Researcher: The target is a DUF192 domain-containing protein from Actinomycetota.

Target sequence: MDAARFDDLPRREVRGSYVPVAVDFRARLLGLAFLDRAESGPGLLLPRCSSVHTFGMKFALDVYFLGPDDTILSARRAVPARRFVACRGAAAVLEIPA

Starting minibinder sequence: MNRSTEEQLEVLRRFYPVELPALERVLDELDEAGPEDFAEGAEAARRIAAESDDPDVVRQAQFLAAMMEIIENQ

Predicted structure:
Amino acid sequence: MDAARFDDLPRREVRGSYVPVAVDFRARLLGLAFLDRAESGPGLLLPRCSSVHTFGMKFALDVYFLGPDDTILSARRAVPARRFVACRGAAAVLEIPA
Amino acid sequence: MNRSTEEQLEVLRRFYPVELPALERVLDELDEAGPEDFAEGAEAARRIAAESDDPDVVRQAQFLAAMMEIIENQ
């Protein structure tokens, strides 16, 4: 897996971070999985998403579940690999390398 | 087929670890199939698993199908 996963993705500011937005199928499926931490960049925004997995992750992940206005509804810090987390009602997920 | 989240996680654990070259082949085949959502993606991945003679491809396709099913059941 290489870091090209994010090269053609749009980016936007969310809560002070400027991150790629996972609008294609592969980015939405994989998130930051199978990347070294150095390849992951500042993070990833998953729009229209209320759940994430960490299968294939090589590092721990801070997961922020966001409302429609980018307010934090729930946060899960340092989520290890091989987990699944969700927040009913979230409009998006912000993933940040822990 | 509706499964509980815990049953779906057990399926994911069963097909772990991931073989990266085979995973990349399955991801490329999924991209070529062009699914519009994870329900279609899971169906495509299950078809790849059913049709392949490569046990690594079968295993990685089953892993991705299970992952997409977990996402869809939320």
């Amino acid at each position: 897996m290489d870091a090209a996963r994010f090269d053609d993705l749009p980016r936007r500011e969310v809560r002070g971070s400027y991150v790629p937005v996972a609008v294609d199928f592969r980015a939405r499926l994989l998130g930051l999985a199978f990347l070294d931490r150095a390849e992951s960049g500042p993070g990833l925004l998953l729009p229209r998403c209320s759940s994430v997995h960490t299968f294939g992750m090589k590092f721990a992940l801070d997961v922020y579940f966001l409302g429609p206005d980018d307010t934090i509804l729930s946060a899960r810090r340092a989520v290890p690999a091989r987990r699944f987390v969700a927040c009913r009602g979230a409009a998006a997920v912000l993933e940040i390398p822990a | 087929m509706n499964r509980s989240t815990e049953e779906q996680l057990e399926v994911l654990r069963r097909f772990y670890p991931v073989e990266l070259p085979a995973l990349e082949r399955v991801l490329d085949e999924l991209d070529e199939a062009g699914p519009e959502d994870f329900a279609e993606g899971a169906e495509a991945a299950r078809r790849i698993a059913a049709e392949s003679d490569d046990p690594d491809v079968v295993r990685q396709a089953q892993f991705l199908a299970a992952m997409m099913e977990i996402i869809e059941n939320q």

Modeller: Every structure and binding effect discussed here is a computational prediction, not a measurement.

Researcher: The first trial is L20→I in the binder's helix 2, where leucine rests against target F34. What happens?

Modeller: The modelled interaction is about as strong as before, so the starting design remains the baseline, our best so far. Isoleucine only grazes target M1 and F34, suggesting some tolerance for shape here.

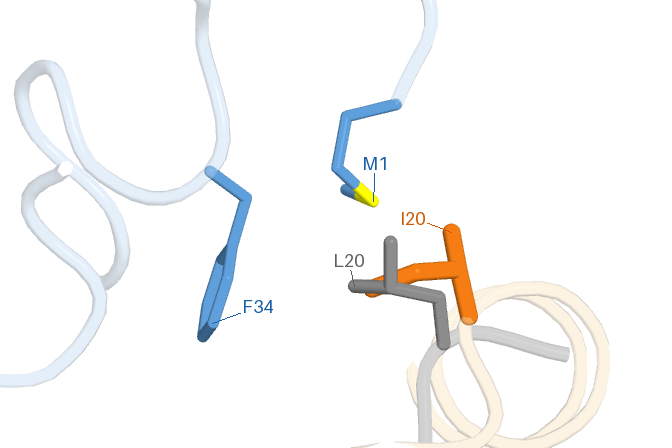
L20→I is shown with the old side chain in gray, the new one in orange, and target M1 and F34 in blue. Only one of the repeated predictions is pictured each time, with dashes for its possible hydrogen bonds; only those that persist from model to model count as bonds in the text.

Researcher: What about F15→H + L20→I + I70→L? Loop residue F15 has no steady contact, L20 meets target F34, and I70 in helix 4 meets target F84.

Modeller: This is superior by the score and becomes the baseline. Positions 20 and 70 keep their partners, H15 makes no lasting contact, and binder I71 gains target H53. Helix 4 may fit better, but no single change can take the credit.

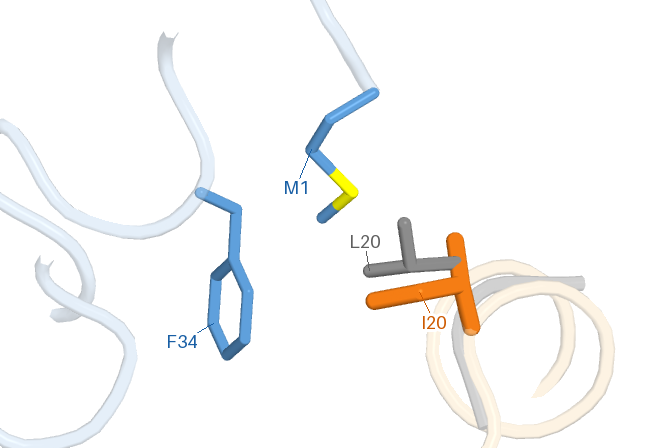
L20→I is shown with target M1 and F34.

Researcher: Next is Q8→L + Y16→R + D31→P. Q8 in helix 1 has no steady partner. In the loops, Y16 lies against target F55 and R82 and hydrogen-bonds to the G56 backbone, while D31 forms a salt bridge with target R26.

Modeller: The modelled interaction gets much stronger, and all three changes enter the baseline. None of the new residues holds a target contact. Elsewhere, binder T5 gains target F84, A33 gains target F25, and R13 gains a backbone hydrogen bond to target R82. Binder L27, P35 and M67 lose their packing with target L30, F25 and L29, respectively. The benefit may be indirect, perhaps through loop shape.

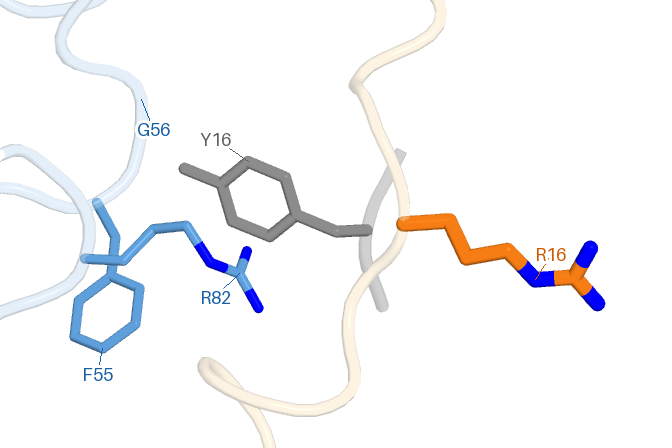
Y16→R is shown with target F55, G56 and R82.

Researcher: On that baseline, I71 in helix 4 sits against target L29. How does I71→F fare?

Modeller: It is predicted to diminish binding greatly and is dropped. Phenylalanine lies against target R28 instead, while binder M67 picks up L29. The ring may be too bulky for the space isoleucine fills.

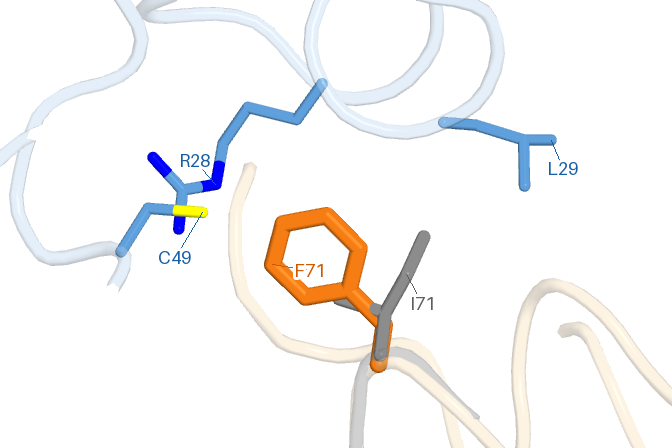
I71→F is shown with target R28, L29 and C49.

Researcher: And P35→Y? This loop proline touches target D24 and makes a backbone hydrogen bond to target R28.

Modeller: By the score it is far inferior, so proline stays. Tyrosine loses both contacts and merely brushes target F25. Binder P17 replaces V18 against target F34, and M67 gains target L29. Proline's rigid ring probably helps hold the loop in position.

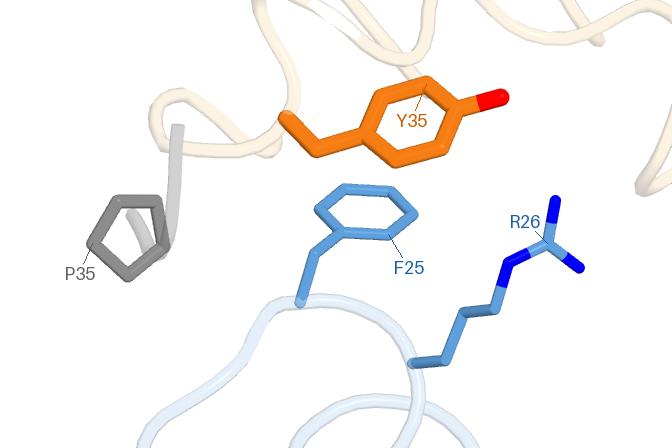
P35→Y is shown with target F25 and R26, the old binder overlaid on the new pose.

Researcher: Binder H15, in a loop, only grazes target R82. What does H15→R do?

Modeller: The modelled interaction gets much weaker, and histidine is kept. R15 makes a backbone hydrogen bond to target R82 and binder M67 gains target L29 and F34, but binder E24 loses its packing with target M1. Another positive charge near R82 may be costly, though the contacts don't settle it.

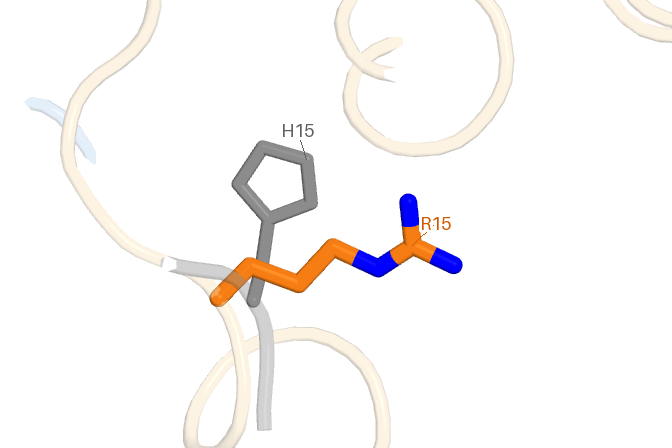
H15→R is shown, with no target residue near enough to draw.

Researcher: How about L12→W in helix 1, where leucine lies against target F55?

Modeller: That is far inferior by the score and is discarded. The binder adopts a different pose, with tryptophan on target F34. The large ring probably cannot fit where leucine does.

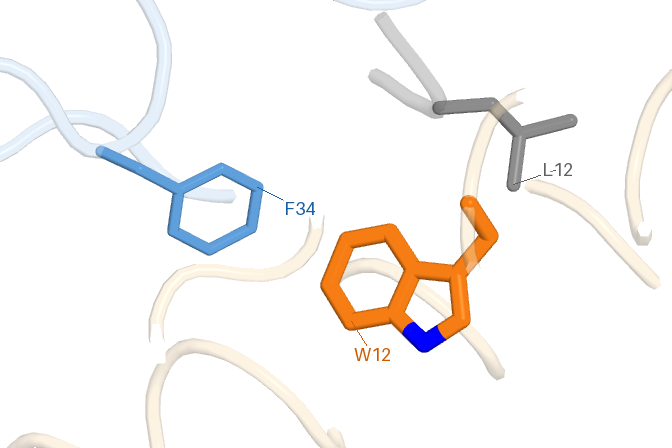
L12→W is shown with target F34, the old binder overlaid on the new pose.

Researcher: L64→I alters a helix 4 residue that just skims target L29. What follows?

Modeller: It is predicted to diminish binding sharply, so leucine remains. Isoleucine still skims L29, and binder M67 gains that partner, but binder I20 and E24 both lose their packing with target M1. Branching close to the backbone suits helices less well and might shift how the bundle sits.

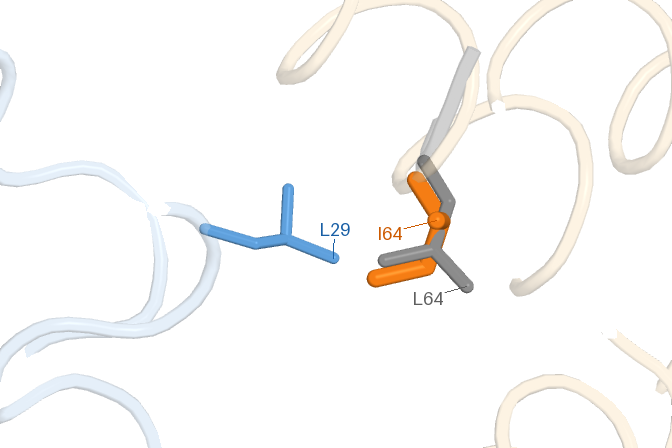
L64→I is shown with target L29.

Researcher: Take E24→R + F38→L + L64→A. E24 in helix 2 touches target M1, F38 in helix 3 nestles against target F25, R28 and L29, and L64 brushes target L29.

Modeller: The combination is far inferior by the score and is set aside. No reliable bound arrangement emerges. Shrinking two hydrophobic side chains could matter, as could the charge reversal.

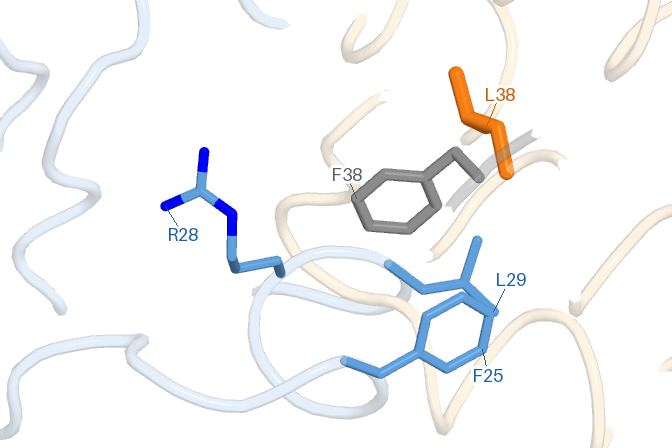
F38→L is shown with target F25, R28 and L29, the variant overlaid on the earlier pose.

Researcher: What of V11→T + A42→L + L70→I? V11 in helix 1 and A42 in helix 3 lack steady target contacts, while L70 meets target H53 and F84.

Modeller: The modelled interaction gets far weaker, and the baseline holds. The binder's placement is uncertain. The starting design docks with isoleucine at 70, so disturbed packing within the binder from the other changes may contribute.

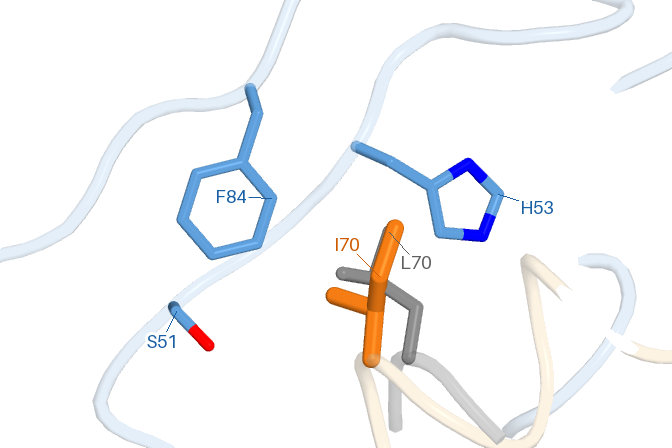
L70→I is shown with target S51, H53 and F84.

Researcher: Now P35→Y + E36→D + F38→L. P35 contacts target D24 and R28, its loop neighbour E36 forms a salt bridge with target R48, and F38 covers target F25, R28 and L29.

Modeller: Together they are predicted to diminish binding greatly, and none is kept. There is no dependable pose to inspect. P35→Y is already costly alone, so the effect of the two smaller side chains is unclear.

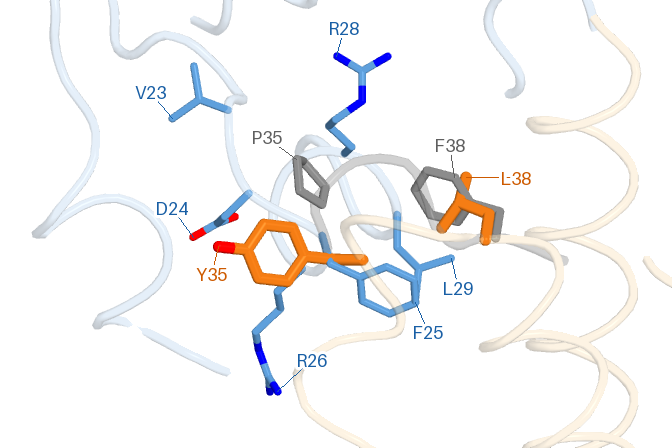
P35→Y + F38→L is shown with target D24, F25, R28 and L29, the variant overlaid on the earlier pose.

Researcher: And V18→S + F38→Y + L70→F? Loop residue V18 touches target F34, F38 sits on the target's F25 patch, and L70 meets target H53 and F84.

Modeller: This trial is much inferior by the score, leaving the baseline unchanged. The binder cannot be placed with confidence. Added hydroxyl groups at hydrophobic contacts or crowding at 70 could be responsible.

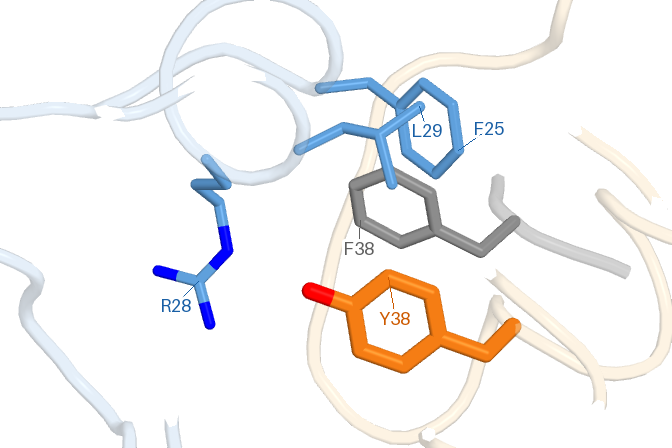
F38→Y is shown with target F25, R28 and L29.

Researcher: Consider I20→L + A33→W + P35→W. I20 touches target M1 and F34, loop residue A33 touches target F25, and P35 contacts target D24 and R28.

Modeller: The modelled interaction gets much weaker, so these are dropped. L20 keeps only target F34, W33 keeps target F25, and W35 spreads over target V23, D24, R28, P47 and R48 without the backbone hydrogen bond. Binder L27 and M67 gain packing on target R26 and L29, respectively. Broader contact may not make up for a disturbed loop.

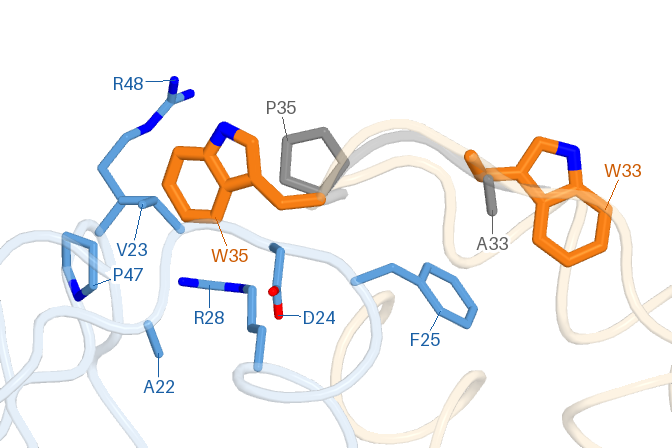
A33→W + P35→W is shown with target V23, D24, F25, R28, P47 and R48.

Researcher: Q60 in helix 4 has no steady target contact. What does Q60→E do?

Modeller: It is predicted to boost binding and joins the baseline. Glutamate has no steady partner either, so contacts don't explain the gain. One possibility is that negative charge suits the arginine-rich target site from a distance.

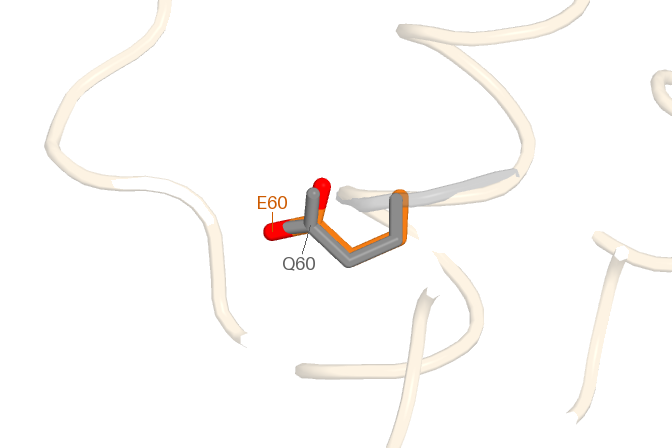
Q60→E is shown, with no target residue near enough to draw.

Researcher: Then L27→V in helix 2? Leucine leans on target R26 and makes a backbone hydrogen bond to it.

Modeller: Valine is far inferior by the score and is not carried forward. It touches target L30 and loses both R26 contacts. Its shorter reach and poorer fit to a helix are plausible causes.

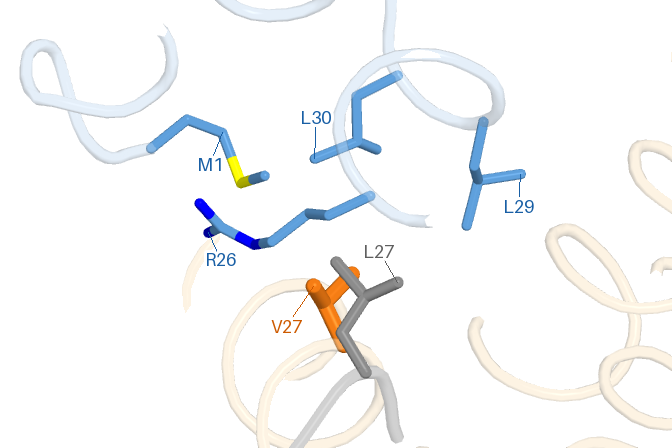
L27→V is shown with target M1, R26, L29 and L30.

Researcher: How does F38→P + M68→L + L70→I fare? F38 touches target F25, R28 and L29, M68 in helix 4 shares F25 and L29, and L70 meets target H53 and F84.

Modeller: It is predicted to diminish binding severely, and the baseline stands. No trustworthy pose results. Proline could disrupt helix 3 as well as remove an aromatic contact, though its effect isn't isolated.

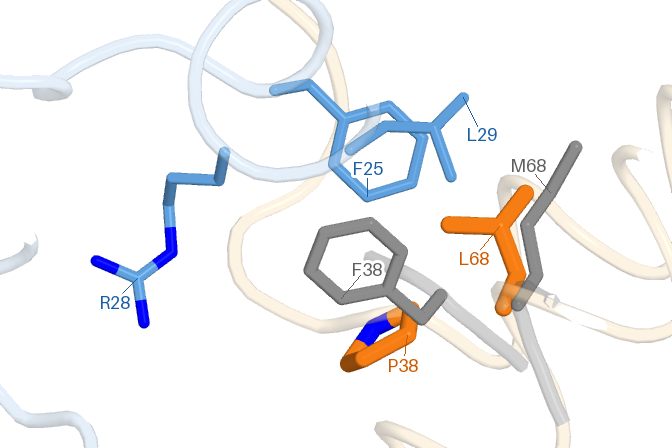
F38→P + M68→L is shown with target F25, R28 and L29.

Researcher: What about L9→E + E36→K + L70→Y? L9 in helix 1 lies against target F55 and F84, E36 pairs with target R48, and L70 contacts target H53 and F84.

Modeller: The modelled interaction gets far weaker, so all three are discarded. With the docking unresolved, the possible causes include a charge against hydrophobic rings, lysine repelling R48, and excess bulk at 70.

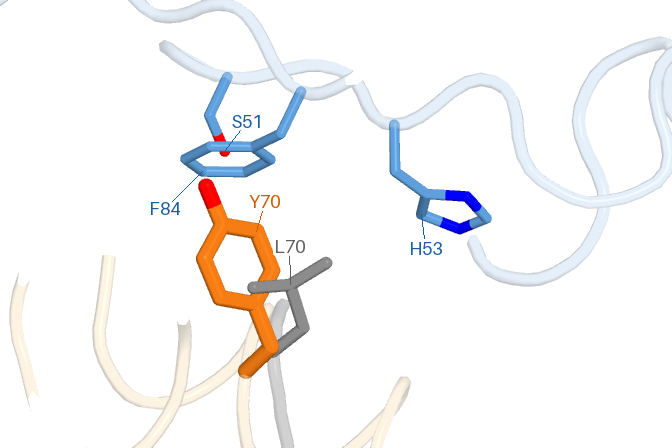
L70→Y is shown with target S51, H53 and F84, the variant overlaid on the earlier pose.

Researcher: Next is A33→L + D37→T + F63→I. A33 rests on target F25, loop residue D37 grazes it, and F63 in helix 4 lightly touches target F34 and F55.

Modeller: By the score this is far inferior, and the baseline is retained. No bound position is convincing. These modest contacts explain little, so the residues may instead support the binder's own shape.

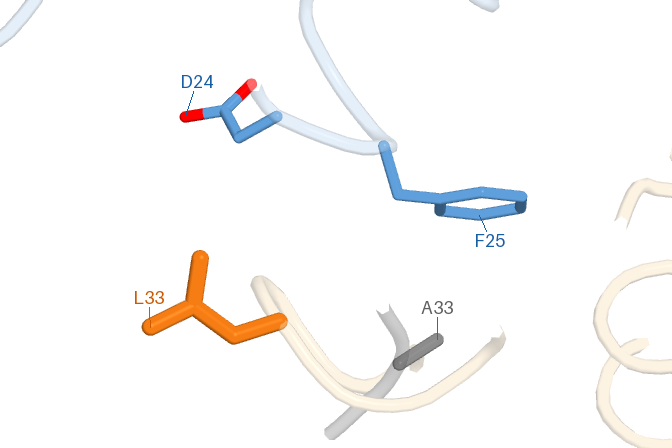
A33→L is shown with target D24 and F25.

Researcher: And R13→L in helix 1? Arginine lies against target F55 and makes a backbone hydrogen bond to target R82.

Modeller: Predicted binding is essentially unchanged, so arginine stays. Leucine preserves both contacts and adds packing against R82. The position seems to rely on its backbone and nonpolar carbons more than on charge.

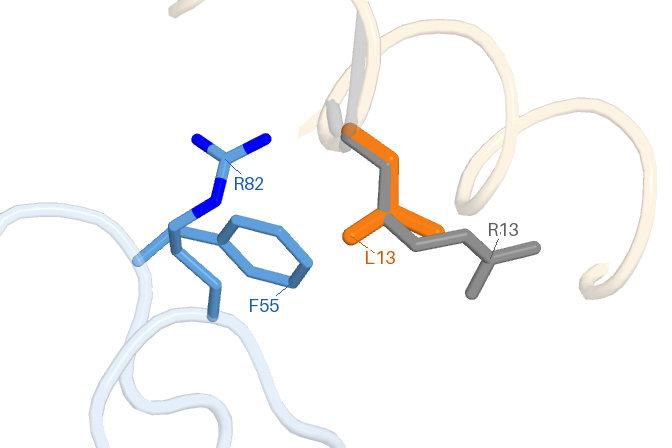
R13→L is shown with target F55 and R82.

Researcher: Which design is best overall?

Modeller: The one carrying Q8→L + F15→H + Y16→R + L20→I + D31→P + Q60→E + I70→L. It is far superior to the start by the score, with a confidently predicted interface.

Final sequence: MNRSTEELLEVLRRHRPVEIPALERVLDELPEAGPEDFAEGAEAARRIAAESDDPDVVREAQFLAAMMELIENQ

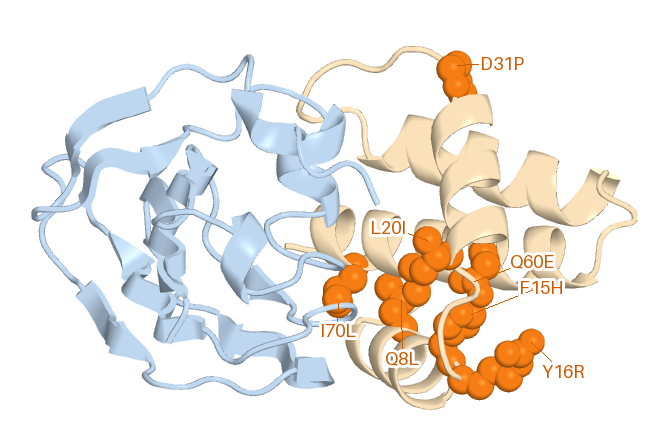
The whole final complex shows the target in pale blue, the binder in pale orange, and side chains that differ from the start as orange spheres.

Researcher: What does this target want from a binder?

Modeller: The predictions favor closely fitted hydrophobic side chains on three patches. Around target H53, F55 and F84, they favor binder leucines at 9, 12 and 70, with arginine or leucine at 13. Around target M1 and F34, they favor aliphatic binder residues such as V18, I20 and L23. Around target F25 and L29, they favor the binder's small A33, aromatic F38, flexible M67 and M68, and aliphatic I71.

Alongside these, binder P35 and L27 make backbone hydrogen bonds to target R28 and R26, and binder E24 bonds to the backbone of target M1. The binder's acidic D28 and E36 pair with target R26 and R48, and glutamate is favored at 60 without direct contact.

The predictions argue against aromatic rings at binder 12, 35 and 71, valine at 27, isoleucine at 64 and arginine at 15. Preferences at 9, 18, 33, 36, 38, 68 and 70 are less certain because they come from combined changes, and those at 23, 28 and 67 rest on contacts alone.